# Mutations in a minibinder against a Hymenobacter DUF1905 protein

The target was a DUF1905 domain-containing protein from Hymenobacter.

Target sequence: MSSFPAFTPEHSFDAELELESENGGVFVIIPFDVQQAYGTRGQVKVLVTFDGFPYRGSLTPMGDGQHLLGVPKQIRGAIGKTWGNRVAVALARDTEPRVAEVSEDFGRALTNAGLRQRFEDMAYTHQKEYTRWIEAAKNTETRFERISKAVEMIKAGRKRSS

Starting binder sequence: MNEKIKKLLEIKEKFIELLKKSGKKATKEQIKKYIEIYNELKDEFGLPDPEDVFDYEEDEMIFVVLLSVKQNIQFAIEDKLEELLKAQ

Here is the predicted structure of the unmutated complex.
């Protein structure tokens, strides 16, 4: 189990949760010049709180010089808000290597197979694909099967989506 | 060097054509096509693997992934063209 690191906010602001109408995604627009603040026009990894609720995300360029920050369904559920509501945002640049949150049962299976380090050395996106797949299981039998398959795939050096 | 510029411009044209064909709705198929273009840039110019750069999402956040891939392609083309032109 990994914990959300404590951080000192570098930027704090209120923002409106906005709806991307074609796809139903929800985001906030970043009200400061990210390139000036962080030295890149590209993505910036951030530690965030939404109404104090922690999230590790990325500031994503919009193509017009602005950046956005996506607000996933799980976060919106946790803070009881949706598009049209306002949210308190605090964020700082995330300079620590990211490791996907691993449940106790999956973590134990990785450790027992001697694969914990190999999993943590995978790109964060691939780690997330495994953990999300396992957490999406609707019952214990399916969850166990997915954990067993994940261990097998990681041992073989395969990505979840291949 | 002219070969690298020519290759970059070929990839840019593929990207522009895909932008013209793309609708407004983000789909997995659309993202895969853009990632193929990114991979051509990566293979030619040594960019990071897409799994190290992009958060792959299959839910309502897919538009963020699409935007990220498109912007990364645009910036890579711009940066590499500038780099190659300065080396002349």
């Amino acid at each position: 189990m990994s914990s959300f690191p404590a951080f000192t906010p570098e930027h704090s602001f209120d923002a409106e949760l906005e709806l991307e109408s074609e796809n139903g995604g929800v985001f906030v627009i970043i009200p400061f010049d990210v390139q000036q603040a962080y030295g890149t026009r590209g993505q910036v990894k951030v530690l965030v709180t939404f109404d104090g609720f922690p999230y590790r995300g990325s500031l994503t360029p919009m193509g017009d010089g602005q950046h956005l920050l996506g607000v996933p369904k799980q976060i919106r559920g946790a803070i009881g808000k949706t598009w049209g509501n306002r949210v308190a945002v605090a964020l700082a640049r995330d300079t620590e290597p990211r490791v996907a949150e691993v449940s106790e049962d999956f973590g134990r299976a990785l450790t027992n197979a001697g694969l914990r380090q190999r999993f943590e050395d995978m790109a964060y996106t691939h780690q997330k694909e495994y953990t999300r797949w396992i957490e999406a299981a609707k019952n214990t039998e399916t969850r166990f099967e997915r954990i067993s398959k994940a261990v097998e795939m990681i041992k073989a050096g395969r990505k979840r989506s291949s | 060097m002219n070969e690298k510029i020519k290759k970059l411009l070929e990839i840019k044209e593929k990207f522009i054509e895909l932008l013209k064909k793309s609708g407004k709705k983000a789909t997995k198929e659309q993202i895969k096509k853009y990632i193929e273009i990114y991979n051509e840039l990566k293979d030619e110019f040594g960019l990071p693997d897409p799994e190290d750069v992009f958060d792959y999402e299959e839910d309502e956040m897919i538009f963020v992934v699409l935007l990220s891939v498109k912007q990364n392609i645009q910036f890579a083309i711009e940066d590499k063209l500038e780099e190659l032109l300065k080396a002349q």

All structures and binding outcomes described here were computational predictions, and none was measured.

## Alanine 26 to leucine

Changing binder alanine 26 to leucine was predicted to be very harmful. In this loop, Ala26 had formed a backbone hydrogen bond to target Asn23, whereas leucine found no lasting partner. Binder Leu67 also lost contact with target Thr60 and Pro61, suggesting that the added bulk disturbed the fit beyond the loop. The starting sequence remained the working design.

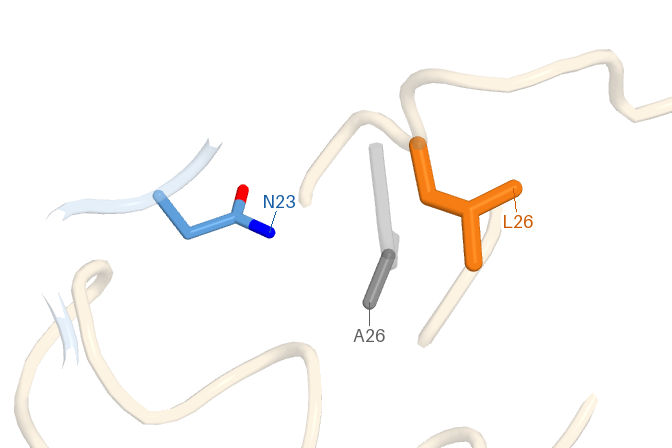
Alanine 26 to leucine near target Asn23, with the old side chain in gray, the new one in orange and the target in blue. Dashes in these pictures mark polar contacts in a single prediction; the discussion ignores those that don't recur across predictions.

## Glutamate 60 to leucine and phenylalanine 75 to alanine

Mutating glutamate 60 to leucine and phenylalanine 75 to alanine, both in binder helix 3, gave a large predicted loss. Glu60 had hydrogen-bonded to the backbone of target Lys73, and Phe75 had rested against target Arg41, Gly42 and Pro61. The mutant could not be placed reliably on the target, and neither mutation could be blamed alone.

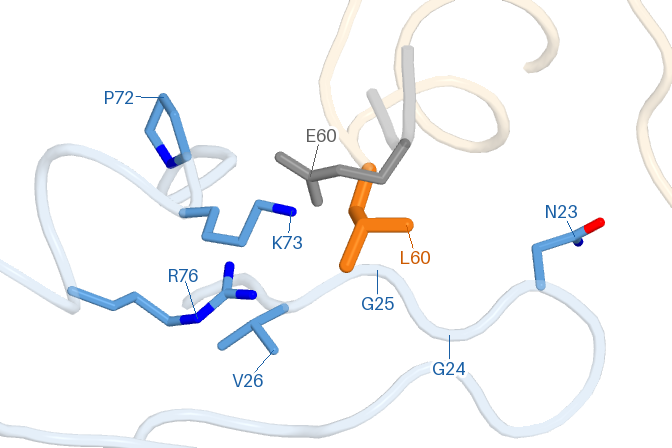
Glutamate 60 to leucine, with target residues including Gly25, Lys73 and Arg76.

## Phenylalanine 75 to leucine

The predicted effect of binder phenylalanine 75 to leucine was positive. Leucine stayed against target Arg41 but gave up Gly42 and Pro61, and binder Leu67 also left Pro61. Elsewhere, binder Asp55 and Glu58 gained salt bridges to target Arg98 and Arg132, respectively. The smaller side chain may have let the binder settle toward those arginines, although the local contacts did not explain the gain. This mutant became the working design.

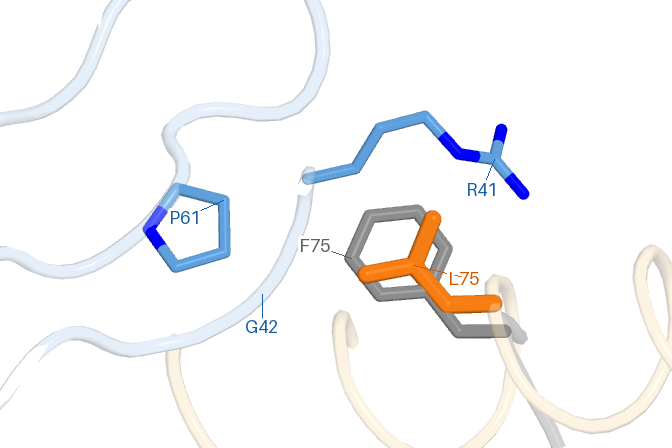
Phenylalanine 75 to leucine beside target Arg41, Gly42 and Pro61.

## Methionine 61 to tryptophan

Methionine 61 to tryptophan, in binder helix 3, produced a large predicted loss. Both side chains lay against target Gly70, Val71 and Pro72, and binder Phe63 even gained contact with target Leu68. The contacts offered no clear cause, though a rigid indole may have suited this surface less well than flexible methionine.

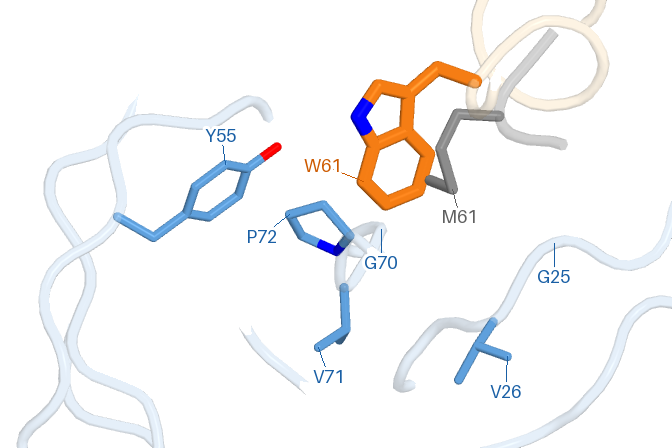
Methionine 61 to tryptophan, with target residues including Gly70, Val71 and Pro72.

## Glutamine 71 to glycine

Changing binder glutamine 71 to glycine was predicted to be strongly harmful. The contact between Gln71 and target Pro61 disappeared, as did the salt bridge from binder Glu58 to target Arg132. Besides removing a side chain, glycine may have destabilized helix 3 through its greater backbone freedom.

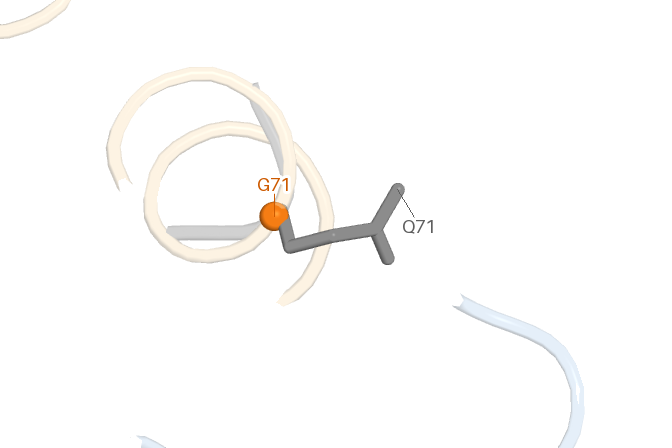
Glutamine 71 to glycine, with the old binder overlaid on the new pose and no target residue near enough to draw.

## Glutamate 78 to tyrosine

Glutamate 78 to tyrosine, in binder helix 3, was predicted to be harmless, with little change either way. A salt bridge to target Arg41 gave way to a glancing contact. Binder Tyr56 gained contact with target Glu129, while binder Glu58 lost its bridge to target Arg132. The charge at position 78 appeared dispensable in this setting, but the mutation was not carried forward.

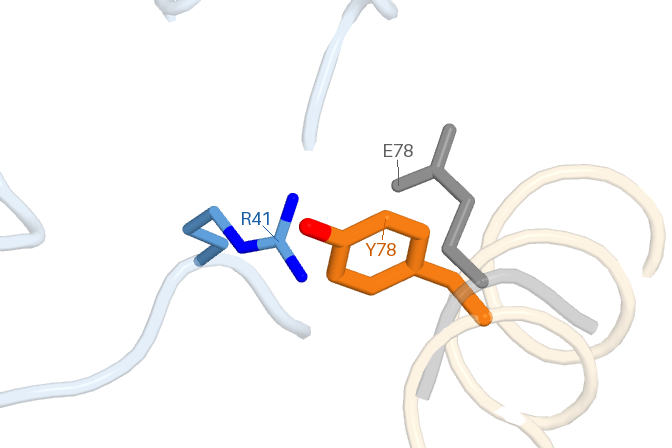
Glutamate 78 to tyrosine beside target Arg41.

## Lysine 42 to glutamate and glutamate 60 to aspartate

Together, binder lysine 42 to glutamate and glutamate 60 to aspartate yielded a predicted gain. Position 42, in helix 2, had no persistent target contact in either form. Asp60 preserved the hydrogen bond to the target Lys73 backbone and the salt bridge to Arg76 that Glu60 made in the working design, but no longer reached Gly25.

Nearby, binder Asp49 gained contact with target Ala123 and a hydrogen bond to the Tyr124 backbone, and binder Glu51 exchanged target His126 for Lys45. The bridges from binder Asp55 to target Arg98 and from binder Glu58 to target Arg132 were lost. This loop rearrangement or the greater negative charge may have helped, but the contributions could not be separated. Both mutations joined Leu75 in the working design.

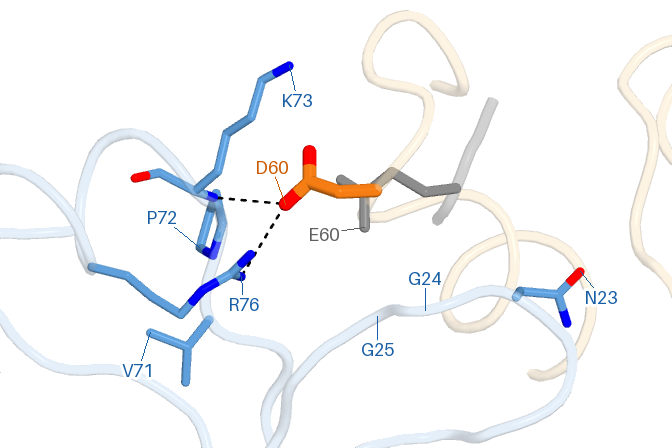
Glutamate 60 to aspartate, with target residues including Gly25, Lys73 and Arg76.

## Glutamate 57 to valine and leucine 75 to glutamine

Combining binder glutamate 57 to valine with leucine 75 to glutamine had a strongly negative predicted effect. Val57 lost the loop's salt bridge from this position to target Arg132, whereas Gln75 still touched target Arg41. Binder Asp49 and Glu51 also lost hydrogen bonds to the target backbone, although binder Phe54 gained contact with target Thr125. These changes pointed toward the loop without excluding a cost from glutamine.

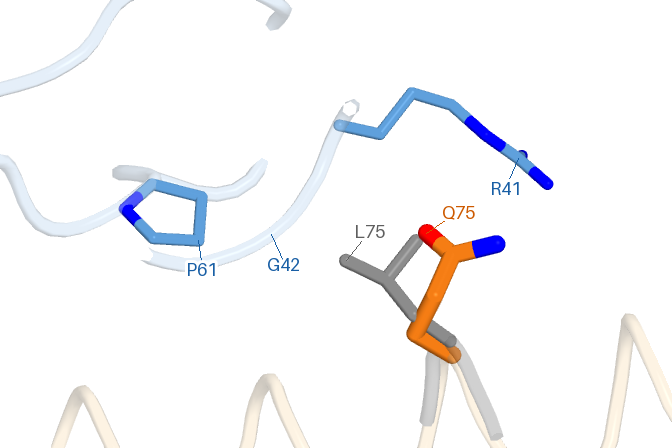
Leucine 75 to glutamine beside target Arg41, Gly42 and Pro61.

## Aspartate 52 to asparagine

A predicted loss followed from binder aspartate 52 to asparagine. Asp52 had lain against target Arg98 and Tyr124, forming a salt bridge with the arginine, while Asn52 only grazed target Gln43. Its loop neighbor Glu51 also lost contacts with target Lys45 and Arg98. Because aspartate and asparagine are similar in size, the missing charge was the likely cause.

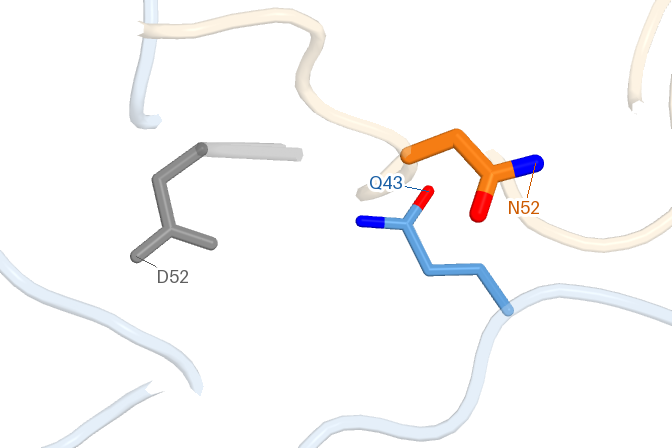
Aspartate 52 to asparagine near target Gln43, with the old binder overlaid on the new pose.

## Aspartate 60 to alanine

Trimming binder aspartate 60 to alanine was predicted to be very harmful. Alanine kept neither the hydrogen bond to the target Lys73 backbone nor the salt bridge to Arg76, and binder Glu51 lost packing against target Lys45 and Arg98. Since both glutamate and aspartate had served here, the carboxylate seemed to be the important feature.

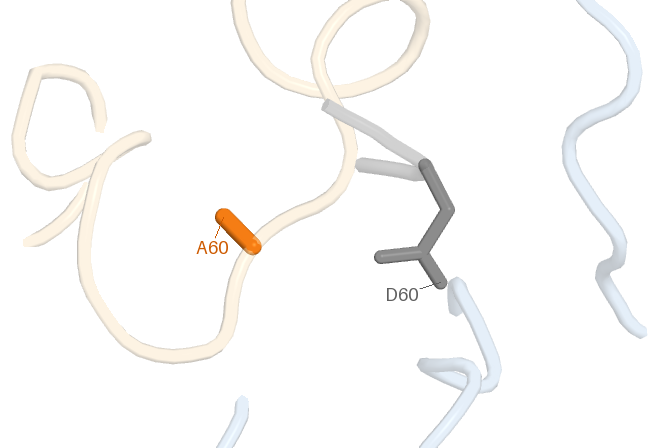
Aspartate 60 to alanine, with the old binder superimposed on the new pose and no target residue within drawing range.

## Glutamate 51 to arginine and glutamate 78 to glycine

The mutant carrying glutamate 51 to arginine and glutamate 78 to glycine showed a large predicted loss. Binder Glu51 had formed a salt bridge with target Lys45 and a hydrogen bond to the Arg98 backbone; arginine instead put a positive charge near that lysine. Binder Gly78 lost the bridge to target Arg41. Charge repulsion and a loosened helix could both have contributed.

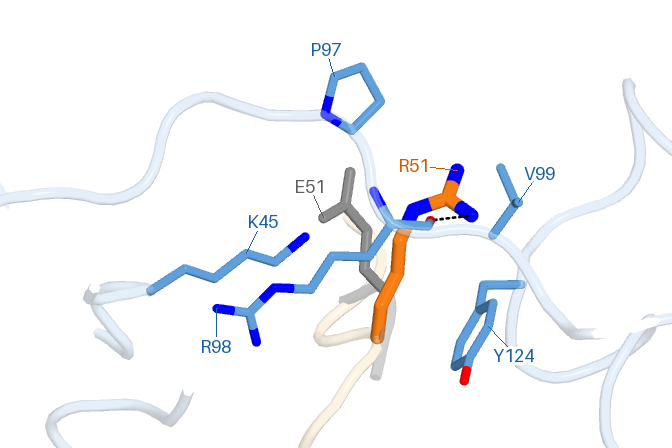
Glutamate 51 to arginine, with target residues including Lys45, Arg98 and Tyr124.

## Glutamate 51 to leucine and glutamate 78 to alanine

For binder glutamate 51 to leucine with glutamate 78 to alanine, the predicted effect was negative. Leu51 met target Thr125 in place of Lys45, Arg98 and Tyr124, and Ala78 no longer engaged target Arg41. Binder Asp49 lost its hold on target Ala123 and Tyr124, while binder Asp43 gained a hydrogen bond to target His126. The loss was milder than with arginine and glycine, perhaps because this pair avoided repulsion and better supported the helix.

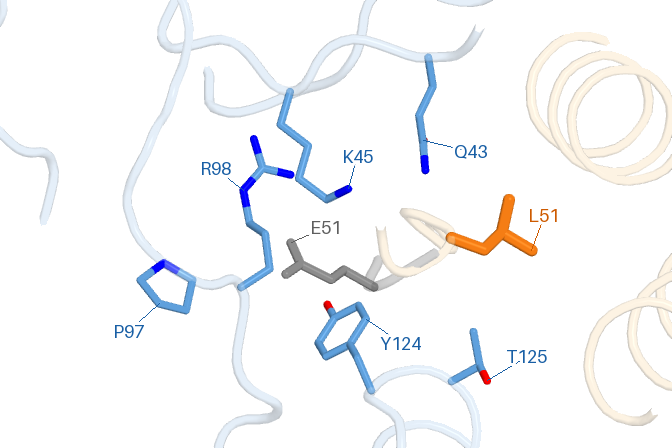
Glutamate 51 to leucine, with target residues including Lys45, Arg98, Tyr124 and Thr125.

## Glutamate 51 to phenylalanine

On its own, binder glutamate 51 to phenylalanine was predicted to be harmful. Phe51 leaned on target Thr125 and made a backbone hydrogen bond to it, abandoning Lys45, Arg98 and Tyr124. Binder Asp49, Asp52 and Asp55 each lost an interaction with target Tyr124. New polar contacts with target His126 and Lys159 did not compensate, suggesting that Glu51 helped position the whole loop.

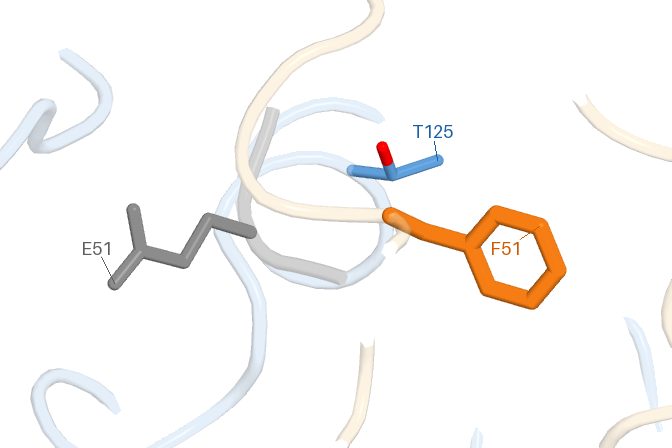
Glutamate 51 to phenylalanine near target Thr125, with the old binder overlaid on the new pose.

## Glutamate 57 to glutamine

Changing binder glutamate 57 to glutamine brought a predicted loss. The neutral amide did not maintain contact with target Arg132, and binder Glu51 lost its salt bridge to target Lys45 and its hydrogen bond to the Arg98 backbone. As at position 52, removing one charge appeared to unsettle other parts of the loop.

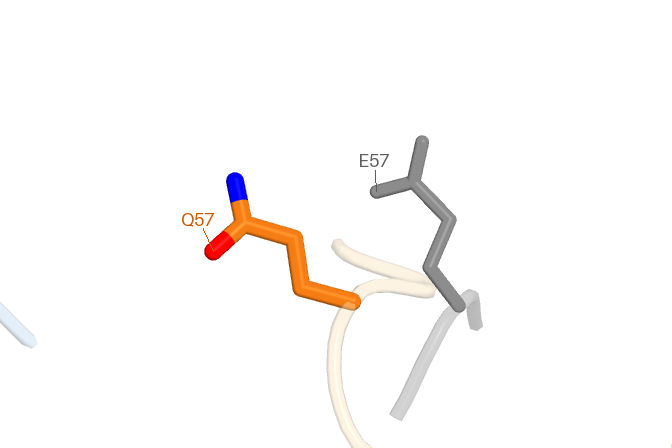
Glutamate 57 to glutamine, with the old binder superimposed on the new pose and no target residue close enough to show.

## Aspartate 55 to serine and aspartate 79 to glutamate

Binder aspartate 55 to serine and aspartate 79 to glutamate were jointly predicted to be harmful. In the loop, Asp55 had contacted target Tyr124 and Lys128 and formed a salt bridge with Arg132; serine offered only a hydrogen bond to Arg132. In helix 3, Glu79 retained the bridge to target Arg41. Serine was therefore the likelier cause, though it was not tested alone.

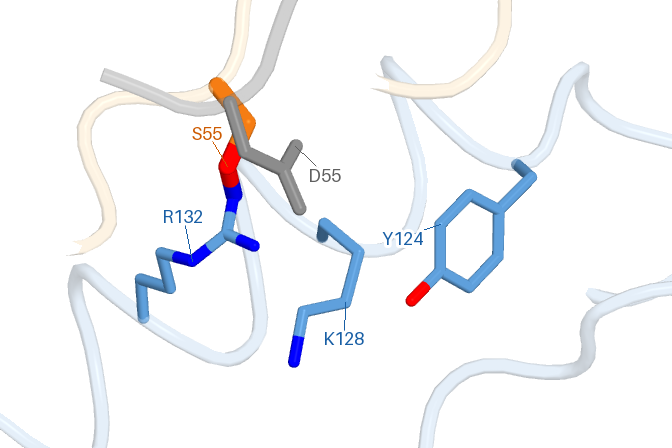
Aspartate 55 to serine beside target Tyr124, Lys128 and Arg132.

## Valine 64 to threonine and glutamate 78 to glycine

Valine 64 to threonine and glutamate 78 to glycine, both in binder helix 3, had a strongly negative predicted effect. Val64 had sat against target Leu68, whereas threonine only brushed Thr60, Leu68 and Gly70. Binder Gly78 lost target Arg41, and binder Ser68 lost its hydrogen bond to target Thr60. A hydroxyl at a hydrophobic contact, glycine within the helix, or both may have been responsible.

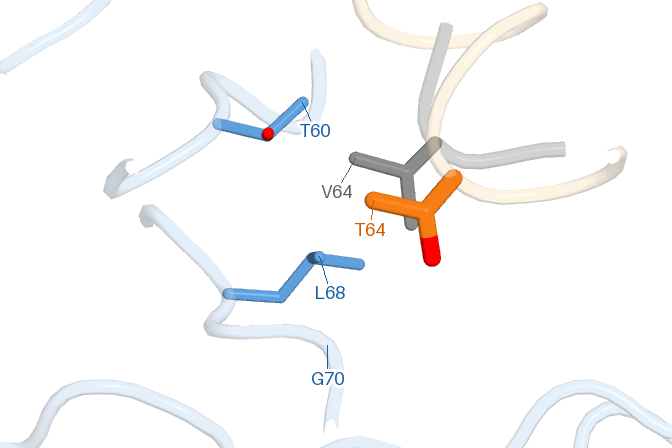
Valine 64 to threonine beside target Thr60, Leu68 and Gly70.

## Lysine 24 to leucine and phenylalanine 63 to tyrosine

Pairing binder lysine 24 to leucine with phenylalanine 63 to tyrosine gave a large predicted loss. Loop residue Leu24 still touched target Glu22, while Tyr63 in helix 3 kept target Glu20 and Asn23 but lost Gly25 and Phe27. Binder Glu51 also parted from target Lys45. The added hydroxyl may have displaced the ring, although removing a positive charge beside target Glu22 could also have mattered.

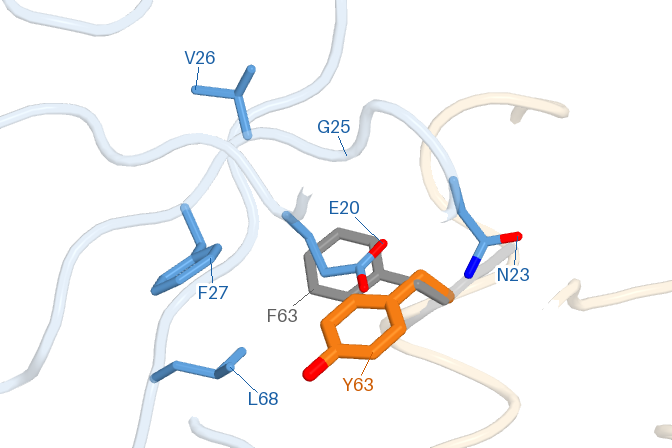
Phenylalanine 63 to tyrosine, with target residues including Glu20, Asn23, Gly25 and Phe27.

## The resulting design and what the predictions favored

The best design carried lysine 42 to glutamate, glutamate 60 to aspartate and phenylalanine 75 to leucine, which together gave a large predicted gain over the start and a confidently modelled interface.

Final binder sequence: MNEKIKKLLEIKEKFIELLKKSGKKATKEQIKKYIEIYNELEDEFGLPDPEDVFDYEEDDMIFVVLLSVKQNIQLAIEDKLEELLKAQ

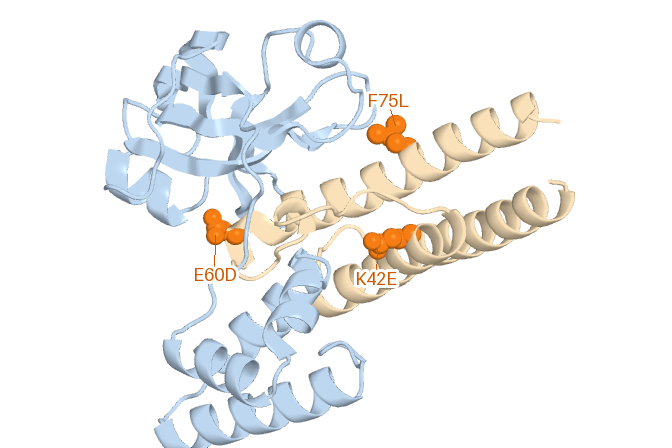
The whole final complex, with the target in pale blue, the binder in pale orange and side chains differing from the start as orange spheres.

The predictions favored an acidic binder loop facing the target's basic residues, with Glu51 paired to target Lys45, Asp52 to target Arg98, and Asp55 and Glu57 to target Arg132. They also favored a carboxylate at binder position 60, reaching target Arg76 and the Lys73 backbone.

Along binder helix 3, the preferred face was largely hydrophobic: Met61 met target Gly70 and Pro72, Phe63 met target Gly25 and Phe27, and Val64 and Leu67 met target Leu68. Binder Ser68 added hydrogen bonds, Gln71 reached target Pro61, and leucine was preferred to phenylalanine at position 75. Binder Glu78 and Asp79 both paired with target Arg41, although position 78 tolerated tyrosine.

The predictions argued against neutralizing binder positions 51, 52, 57 or 60, adding bulk at 26 or 61, and placing glycine at 71. Arginine at 51, serine at 55, hydroxyl groups at 63 or 64 and glycine at 78 also appeared unfavorable, but that evidence came only from paired mutations.